Interviewer: A methionine sits amid a hydrophobic patch on our target, a Promicromonosporaceae protein containing a T6SS immunity protein Tdi1 C-terminal domain.

The target reads: MEHLRPFAPRAFQYGLAAWSWLDLAGRTPRFATVFGDVLLESLEGWWFLDTVEGTLELRWPTAVELTAELDSAEGRQDLLLEDLVLEAAALGVSPGPDEVLTFMPHPVLGGRLSAASAVAVRLELALRMTGELHRQALTPAASPLLLGHSLQHAALHAR

The starting minibinder, our first baseline, has 82 residues: MSEEEREEHNKIADAAIKILREKKEEGISFLDALDEIEEKYGDNDLARSYLKLFMGNAAYFLKPYDFAIKFIEEQKEFYNEQ

The two are predicted to dock like this:
């Protein structure tokens, strides 16, 4: 199963607009994981956008280190969520060519990080939804679209 | 994106927005409005993605109609501007 998938630049452009609060300047999206996290290239190296945690980290100085980590047992488990990908596939959930998997309800809202929660959706819509959910979770007093998420958000981040 | 794909997206987006606006005005529950979209358009890949995202998170939306309509309108604008 291919773990890193390229998508049209416009799909990333449409989806990552919802993540602009992280400041993506100078970072070019190149691949998405099966669960819709994004690998971005910059002059400093390779960045990982974690859509579950809502974080952007510079993790690799070159593609060599990126490949080595993602081929490791720890990288496959921790970054690629390989066990969840395989379990979702066993339940009949796999993404189509323009799709990724995501969790519903999303973990930022208190949803479970489990294969039973996985759904296949278009990459750009998954990125737009998760970016908006994380943005609102960071400012719950000013974010009238979500209920009860601040306590679930705090518990998720404390772990 | 091909012109055919953009036209299909616009058709589905416009239909979904129309249903959402009508059902909101009628006071129908948001989930019942989504059921109508599913009945009419549930075989379409774009509509399925919208439905999964809205149904999956609906319990956490304070203004679910407004959220959904804005979400679809913004995506439609992105597709048409590019």
């Amino acid at each position: 199963m291919e773990h890193l998938r390229p998508f049209a630049p416009r799909a990333f452009q449409y989806g990552l607009a919802a993540w602009s609060w992280l400041d993506l300047a100078g970072r070019t999206p190149r691949f998405a994981t099966v669960f819709g996290d994004v690998l971005l290239e910059s002059l400093e190296g390779w960045w990982f956008l974690d859509t579950v945690e809502g974080t952007l980290e510079l993790r690799w100085p070159t593609a060599v280190e990126l490949t080595a980590e993602l081929d490791s047992a720890e990288g496959r488990q921790d970054l690629l969520l390989e066990d969840l990908v395989l379990e979702a596939a066993a339940l009949g959930v796999s993404p189509g060519p323009d799709e990724v998997l995501t969790f519903m309800p999303h973990p930022v809202l208190g949803g479970r990080l489990s294969a039973a929660s996985a759904v296949a959706v278009r990459l750009e819509l998954a990125l737009r939804m998760t970016g908006e959910l994380h943005r609102q979770a960071l400012t719950p007093a000013a974010s009238p679209l979500l209920l009860g998420h601040s306590l679930q958000h705090a518990a998720l981040h404390a772990r | 994106m091909s012109e055919e794909e953009r036209e299909e997206h616009n058709k589905i987006a416009d239909a979904a927005i129309k249903i959402l606006r009508e059902k909101k005005e009628e006071g129908i529950s948001f989930l019942d409005a989504l059921d109508e979209i599913e009945e009419k358009y549930g075989d379409n890949d774009l509509a399925r993605s919208y439905l999964k995202l809205f149904m999956g998170n609906a319990a956490y939306f304070l203004k679910p109609y407004d959220f959904a309509i804005k979400f679809i309108e913004e995506q439609k604008e992105f597709y048409n501007e590019q």

How do they meet?

Designer: Every structure here, like every gain or loss, is a computational estimate rather than a measurement. The binder's third and fourth helices cover that methionine, Met129, and the target's nearby Leu125.

Interviewer: Would valine in place of the binder's Phe71 make binding weaker or stronger?

Designer: Weaker, the prediction says. From helix 4, phenylalanine rests against the target's Leu125, Arg128 and Met129. Valine only grazes the first two, and the binder shifts, probably because valine is too short to fill the space.

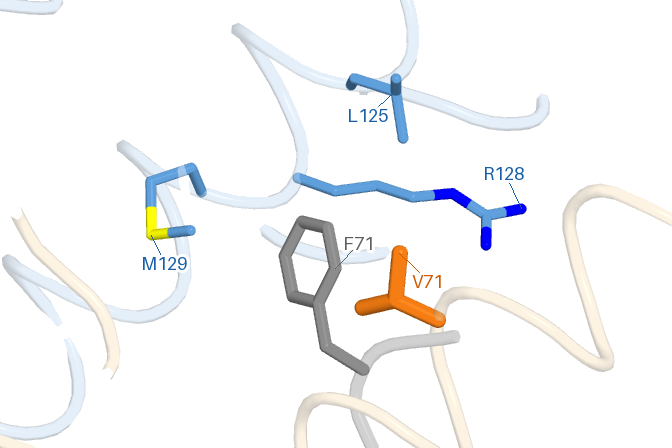
Valine (orange) in place of Phe71 (gray), with target residues Leu125, Arg128 and Met129 (blue). In every panel, a dashed line is a polar contact in that particular model; the discussion ignores those that don't recur across predictions.

Interviewer: Is histidine in place of Asn57, with tyrosine in place of Phe71, likely to hurt?

Designer: Yes, predicted binding suffers badly. Asn57, on helix 3, touches the target's Leu109 and hydrogen-bonds to its His106 backbone. The mutant has no reliable placement, so contacts cannot explain the loss, and neither mutation can be blamed alone.

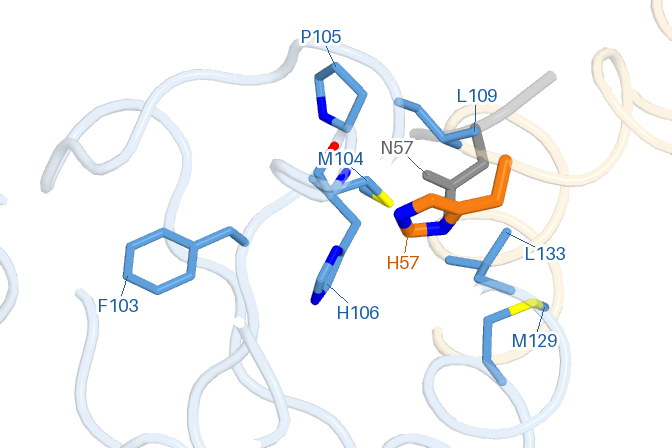
Histidine in place of Asn57, with target residues His106, Leu109 and Met129.

Interviewer: Does histidine in place of Phe71, with arginine in place of Gln82, hurt binding?

Designer: Yes, severely, as modelled. Terminal Gln82 lies against the target's Arg10 in the baseline, but this mutant's arrangement is uncertain. A polar ring at 71 may suit the hydrophobic patch poorly, though that mutation isn't isolated.

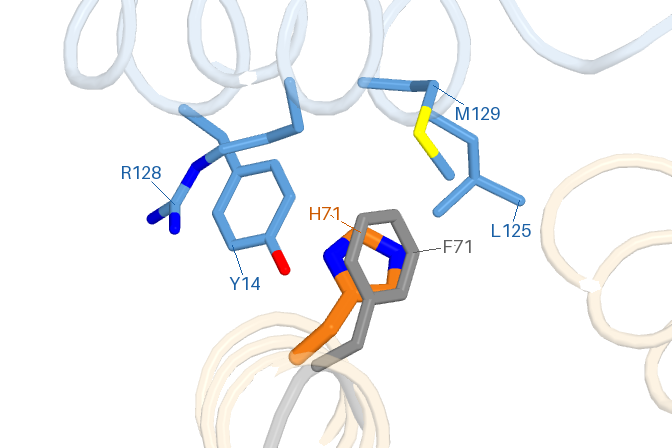
Histidine in place of Phe71, with target residues Leu125, Arg128 and Met129.

Interviewer: Glutamate in place of Ser49 would impair recognition. True or false?

Designer: True, by prediction. This helix 3 serine hydrogen-bonds to the backbone of the target's Arg122. Glutamate loses that bond and approaches the target's Glu99, so repulsion may contribute as the binder shifts.

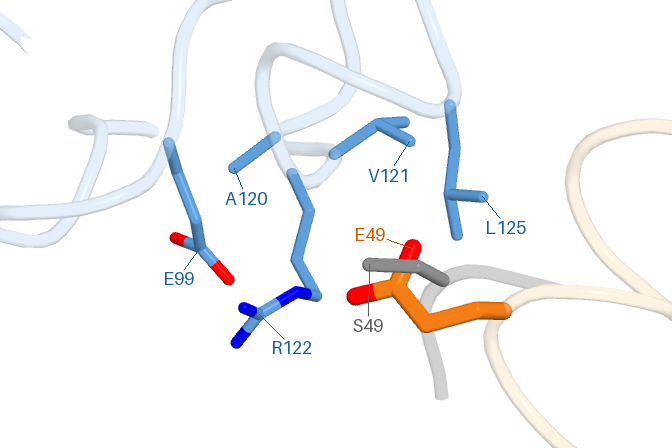
Glutamate in place of Ser49, with target residues Glu99 and Arg122.

Interviewer: Tell me what leucine in place of Tyr79 does to affinity.

Designer: It raises predicted affinity greatly, and this mutant becomes the baseline. The helix 4 tyrosine touches the target's Tyr14 and hydrogen-bonds to its Arg122 and Glu124, whereas leucine merely brushes Arg122. The binder resettles, bringing its Asn57 and Phe61 against the target's Met129. Better coverage of that patch may outweigh the lost bonds.

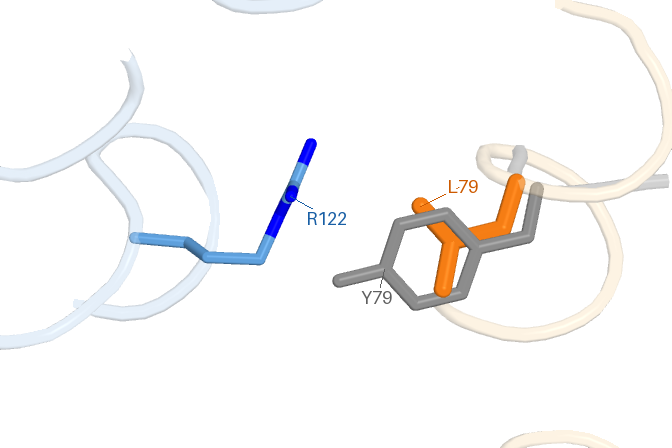
Leucine in place of Tyr79 beside target Arg122, with the old binder overlaid on the new pose.

Interviewer: Does arginine in place of Gln82, alone, weaken or strengthen the grip?

Designer: It weakens the computed grip. Glutamine skims the target's Arg10 and Arg122, while arginine makes no lasting contact. Those positive neighbours plausibly repel it.

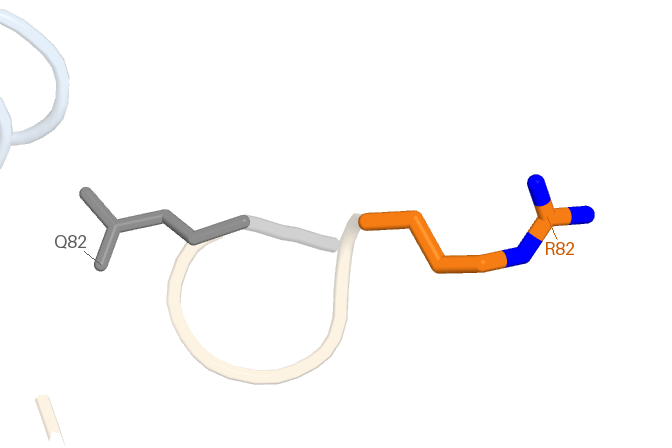
Arginine in place of Gln82, with the old binder overlaid on the new pose.

Interviewer: Would tyrosine in place of Phe78 make binding weaker or stronger?

Designer: Far weaker, in the prediction. This helix 4 phenylalanine nestles among the target's Arg10, Ala11, Tyr14 and Glu124. Tyrosine loses Ala11 and Glu124 as the binder moves, suggesting that its added hydroxyl fits poorly.

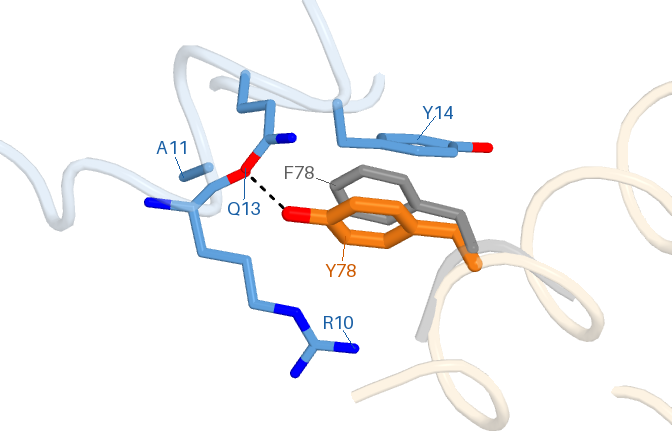
Tyrosine in place of Phe78 near target Arg10, Ala11 and Tyr14, with the old binder overlaid on the new pose.

Interviewer: Is arginine in place of Glu81 likely to hurt the interaction?

Designer: Yes, it is expected to. In the binder's tail, glutamate forms a salt bridge with the target's Arg10 and a hydrogen bond with its Tyr14. Reversing the charge removes both, which probably explains the decline.

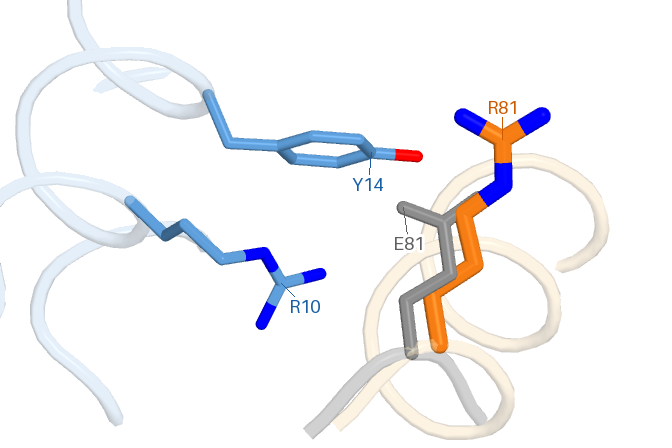
Arginine in place of Glu81, with target residues Arg10 and Tyr14.

Interviewer: Does aspartate in place of Phe78 hurt binding?

Designer: Yes, predicted binding falls sharply. No dependable arrangement emerges, so I can only infer that a small acid cannot replace the ring's broad packing.

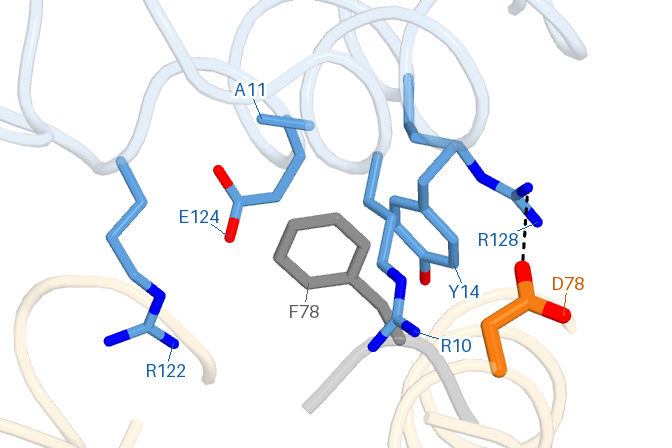
Aspartate in place of Phe78, with target residues Arg10, Tyr14 and Glu124.

Interviewer: Histidine in place of Gln75 would impair recognition. True or false?

Designer: False; modelled recognition improves, and histidine joins the baseline. On helix 4, glutamine touches the target's Leu125 and hydrogen-bonds to its Glu124 and Arg128. Histidine gives up Arg128, keeps the others, and adds packing and a backbone hydrogen bond with the target's Tyr14. Its compact polar ring seems suited to both jobs.

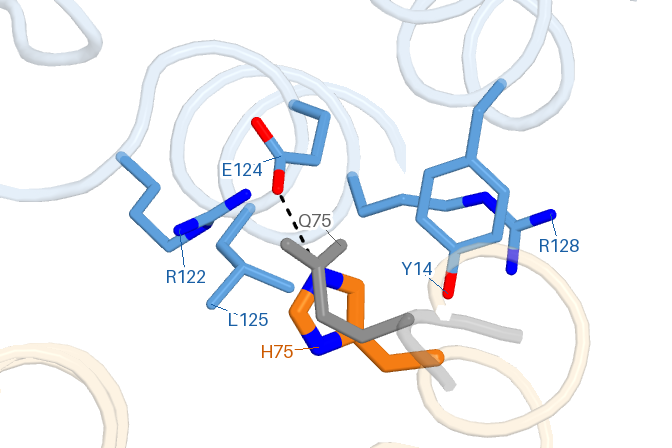
Histidine in place of Gln75, with target residues Tyr14, Glu124, Leu125 and Arg128.

Interviewer: Tell me what tryptophan in place of His75 does to affinity.

Designer: It lowers computed affinity. Tryptophan keeps the packing and reaches the target's Arg122, but loses the hydrogen bond to Glu124. Extra bulk apparently doesn't compensate.

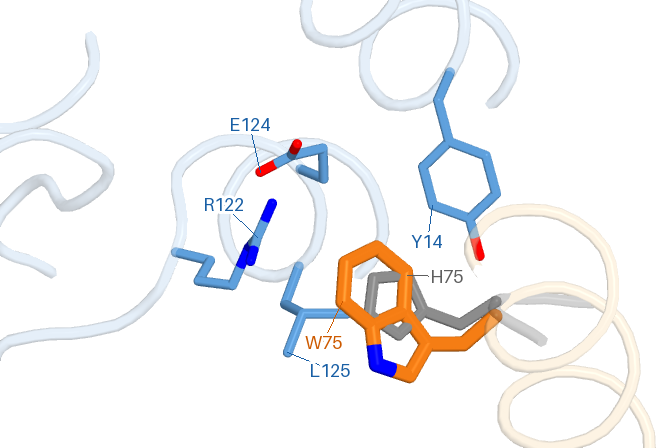
Tryptophan in place of His75, with target residues Tyr14, Arg122 and Glu124.

Interviewer: Does arginine in place of His75 weaken or strengthen the grip?

Designer: It greatly weakens the predicted grip. Arginine gains a salt bridge with the target's Glu124 but approaches its Arg122, whose backbone bond to the binder's Ser49 disappears. Repulsion may cancel the benefit.

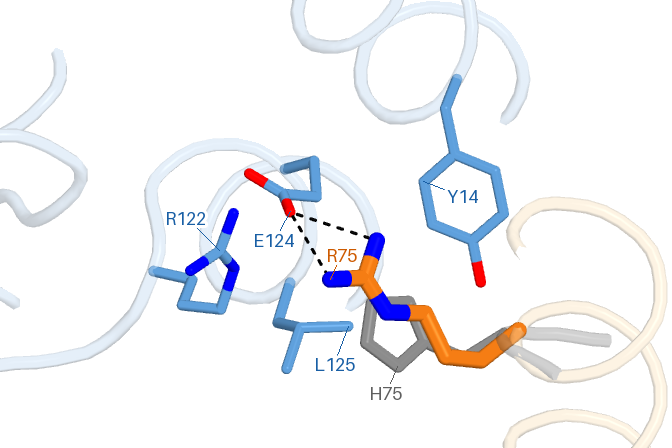
Arginine in place of His75, with target residues Arg122 and Glu124.

Interviewer: Would asparagine in place of His75 make binding weaker or stronger?

Designer: Much weaker, as computed. The backbone bond to the target's Tyr14 and the contact with its Leu125 survive, but asparagine seems too short to pack against Tyr14 or reach Glu124.

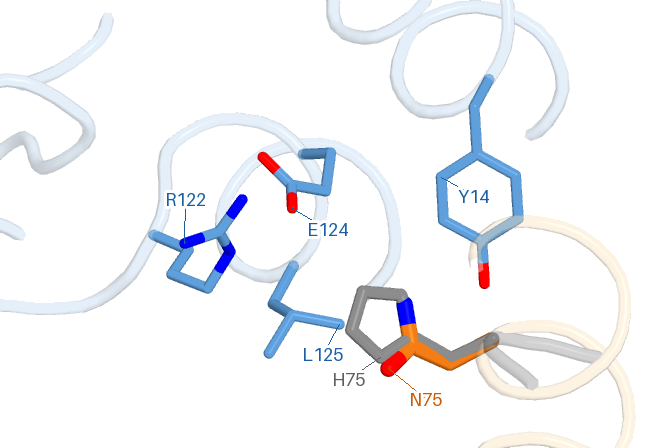
Asparagine in place of His75, with target residues Tyr14, Glu124 and Leu125.

Interviewer: Is tyrosine in place of Leu31, with proline in place of Leu79, likely to hurt?

Designer: Yes, the predicted loss is large. Position 31, on helix 2, has no stable target contact either way. Proline trades a light touch on the target's Arg122 for a backbone bond to its Arg10, while the binder's His75 loses its Glu124 bond. Proline might distort helix 4, or tyrosine might disturb the fold; their effects can't be separated.

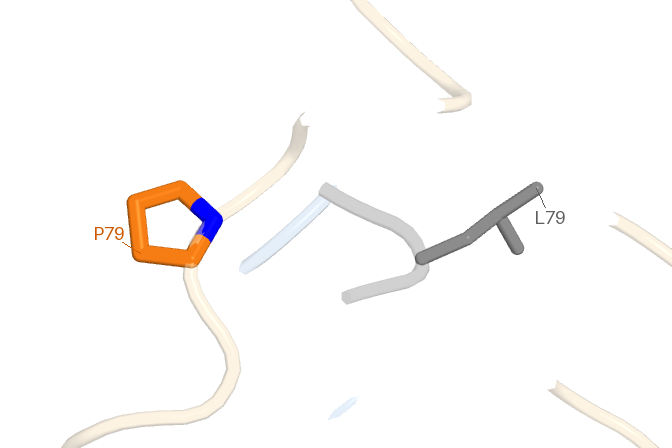
Proline in place of Leu79, with the old binder overlaid on the new pose.

Interviewer: Does aspartate in place of His9, with valine in place of Asn57, hurt binding?

Designer: No, it helps predicted binding, and both are kept. On helix 1, histidine hardly reaches the target's Arg122, whereas aspartate forms a salt bridge with it. Valine gives up the bond to the target's His106 but stays against its Leu109, Met129 and Leu133, fitting company for a nonpolar side chain. Either mutation, or both, could be responsible.

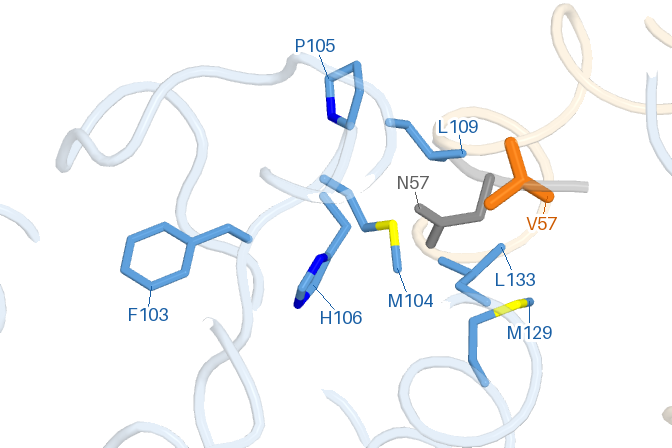
Valine in place of Asn57, with target residues His106, Leu109, Met129 and Leu133.

Interviewer: Which design comes out best overall?

Designer: The one carrying Asp9, Val57, His75 and Leu79, predicted to be far better than the start: MSEEEREEDNKIADAAIKILREKKEEGISFLDALDEIEEKYGDNDLARSYLKLFMGVAAYFLKPYDFAIKFIEEHKEFLNEQ

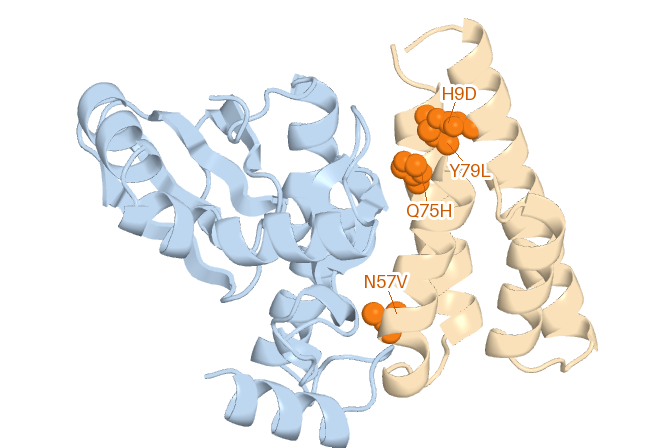
The final complex, with the target pale blue, the binder pale orange and the changed side chains as orange spheres.

Interviewer: So what does this target want from a binder?

Designer: The predictions favor hydrophobic cover around the target's Met129, supplied by the binder's Leu53, Phe54, Val57, Phe67 and Phe71. Elsewhere on the binder, they favor phenylalanine at 78, leucine over tyrosine at 79, a small hydrogen-bonding serine at 49, and histidine at 75, where it both packs and bonds. An acid at 81, and possibly at 9, suits the target's arginines. They disfavor shrinking Phe71, making 78 more polar, putting glutamate at 49, and placing arginine at 75, 81 or 82, near the target's own positive charges.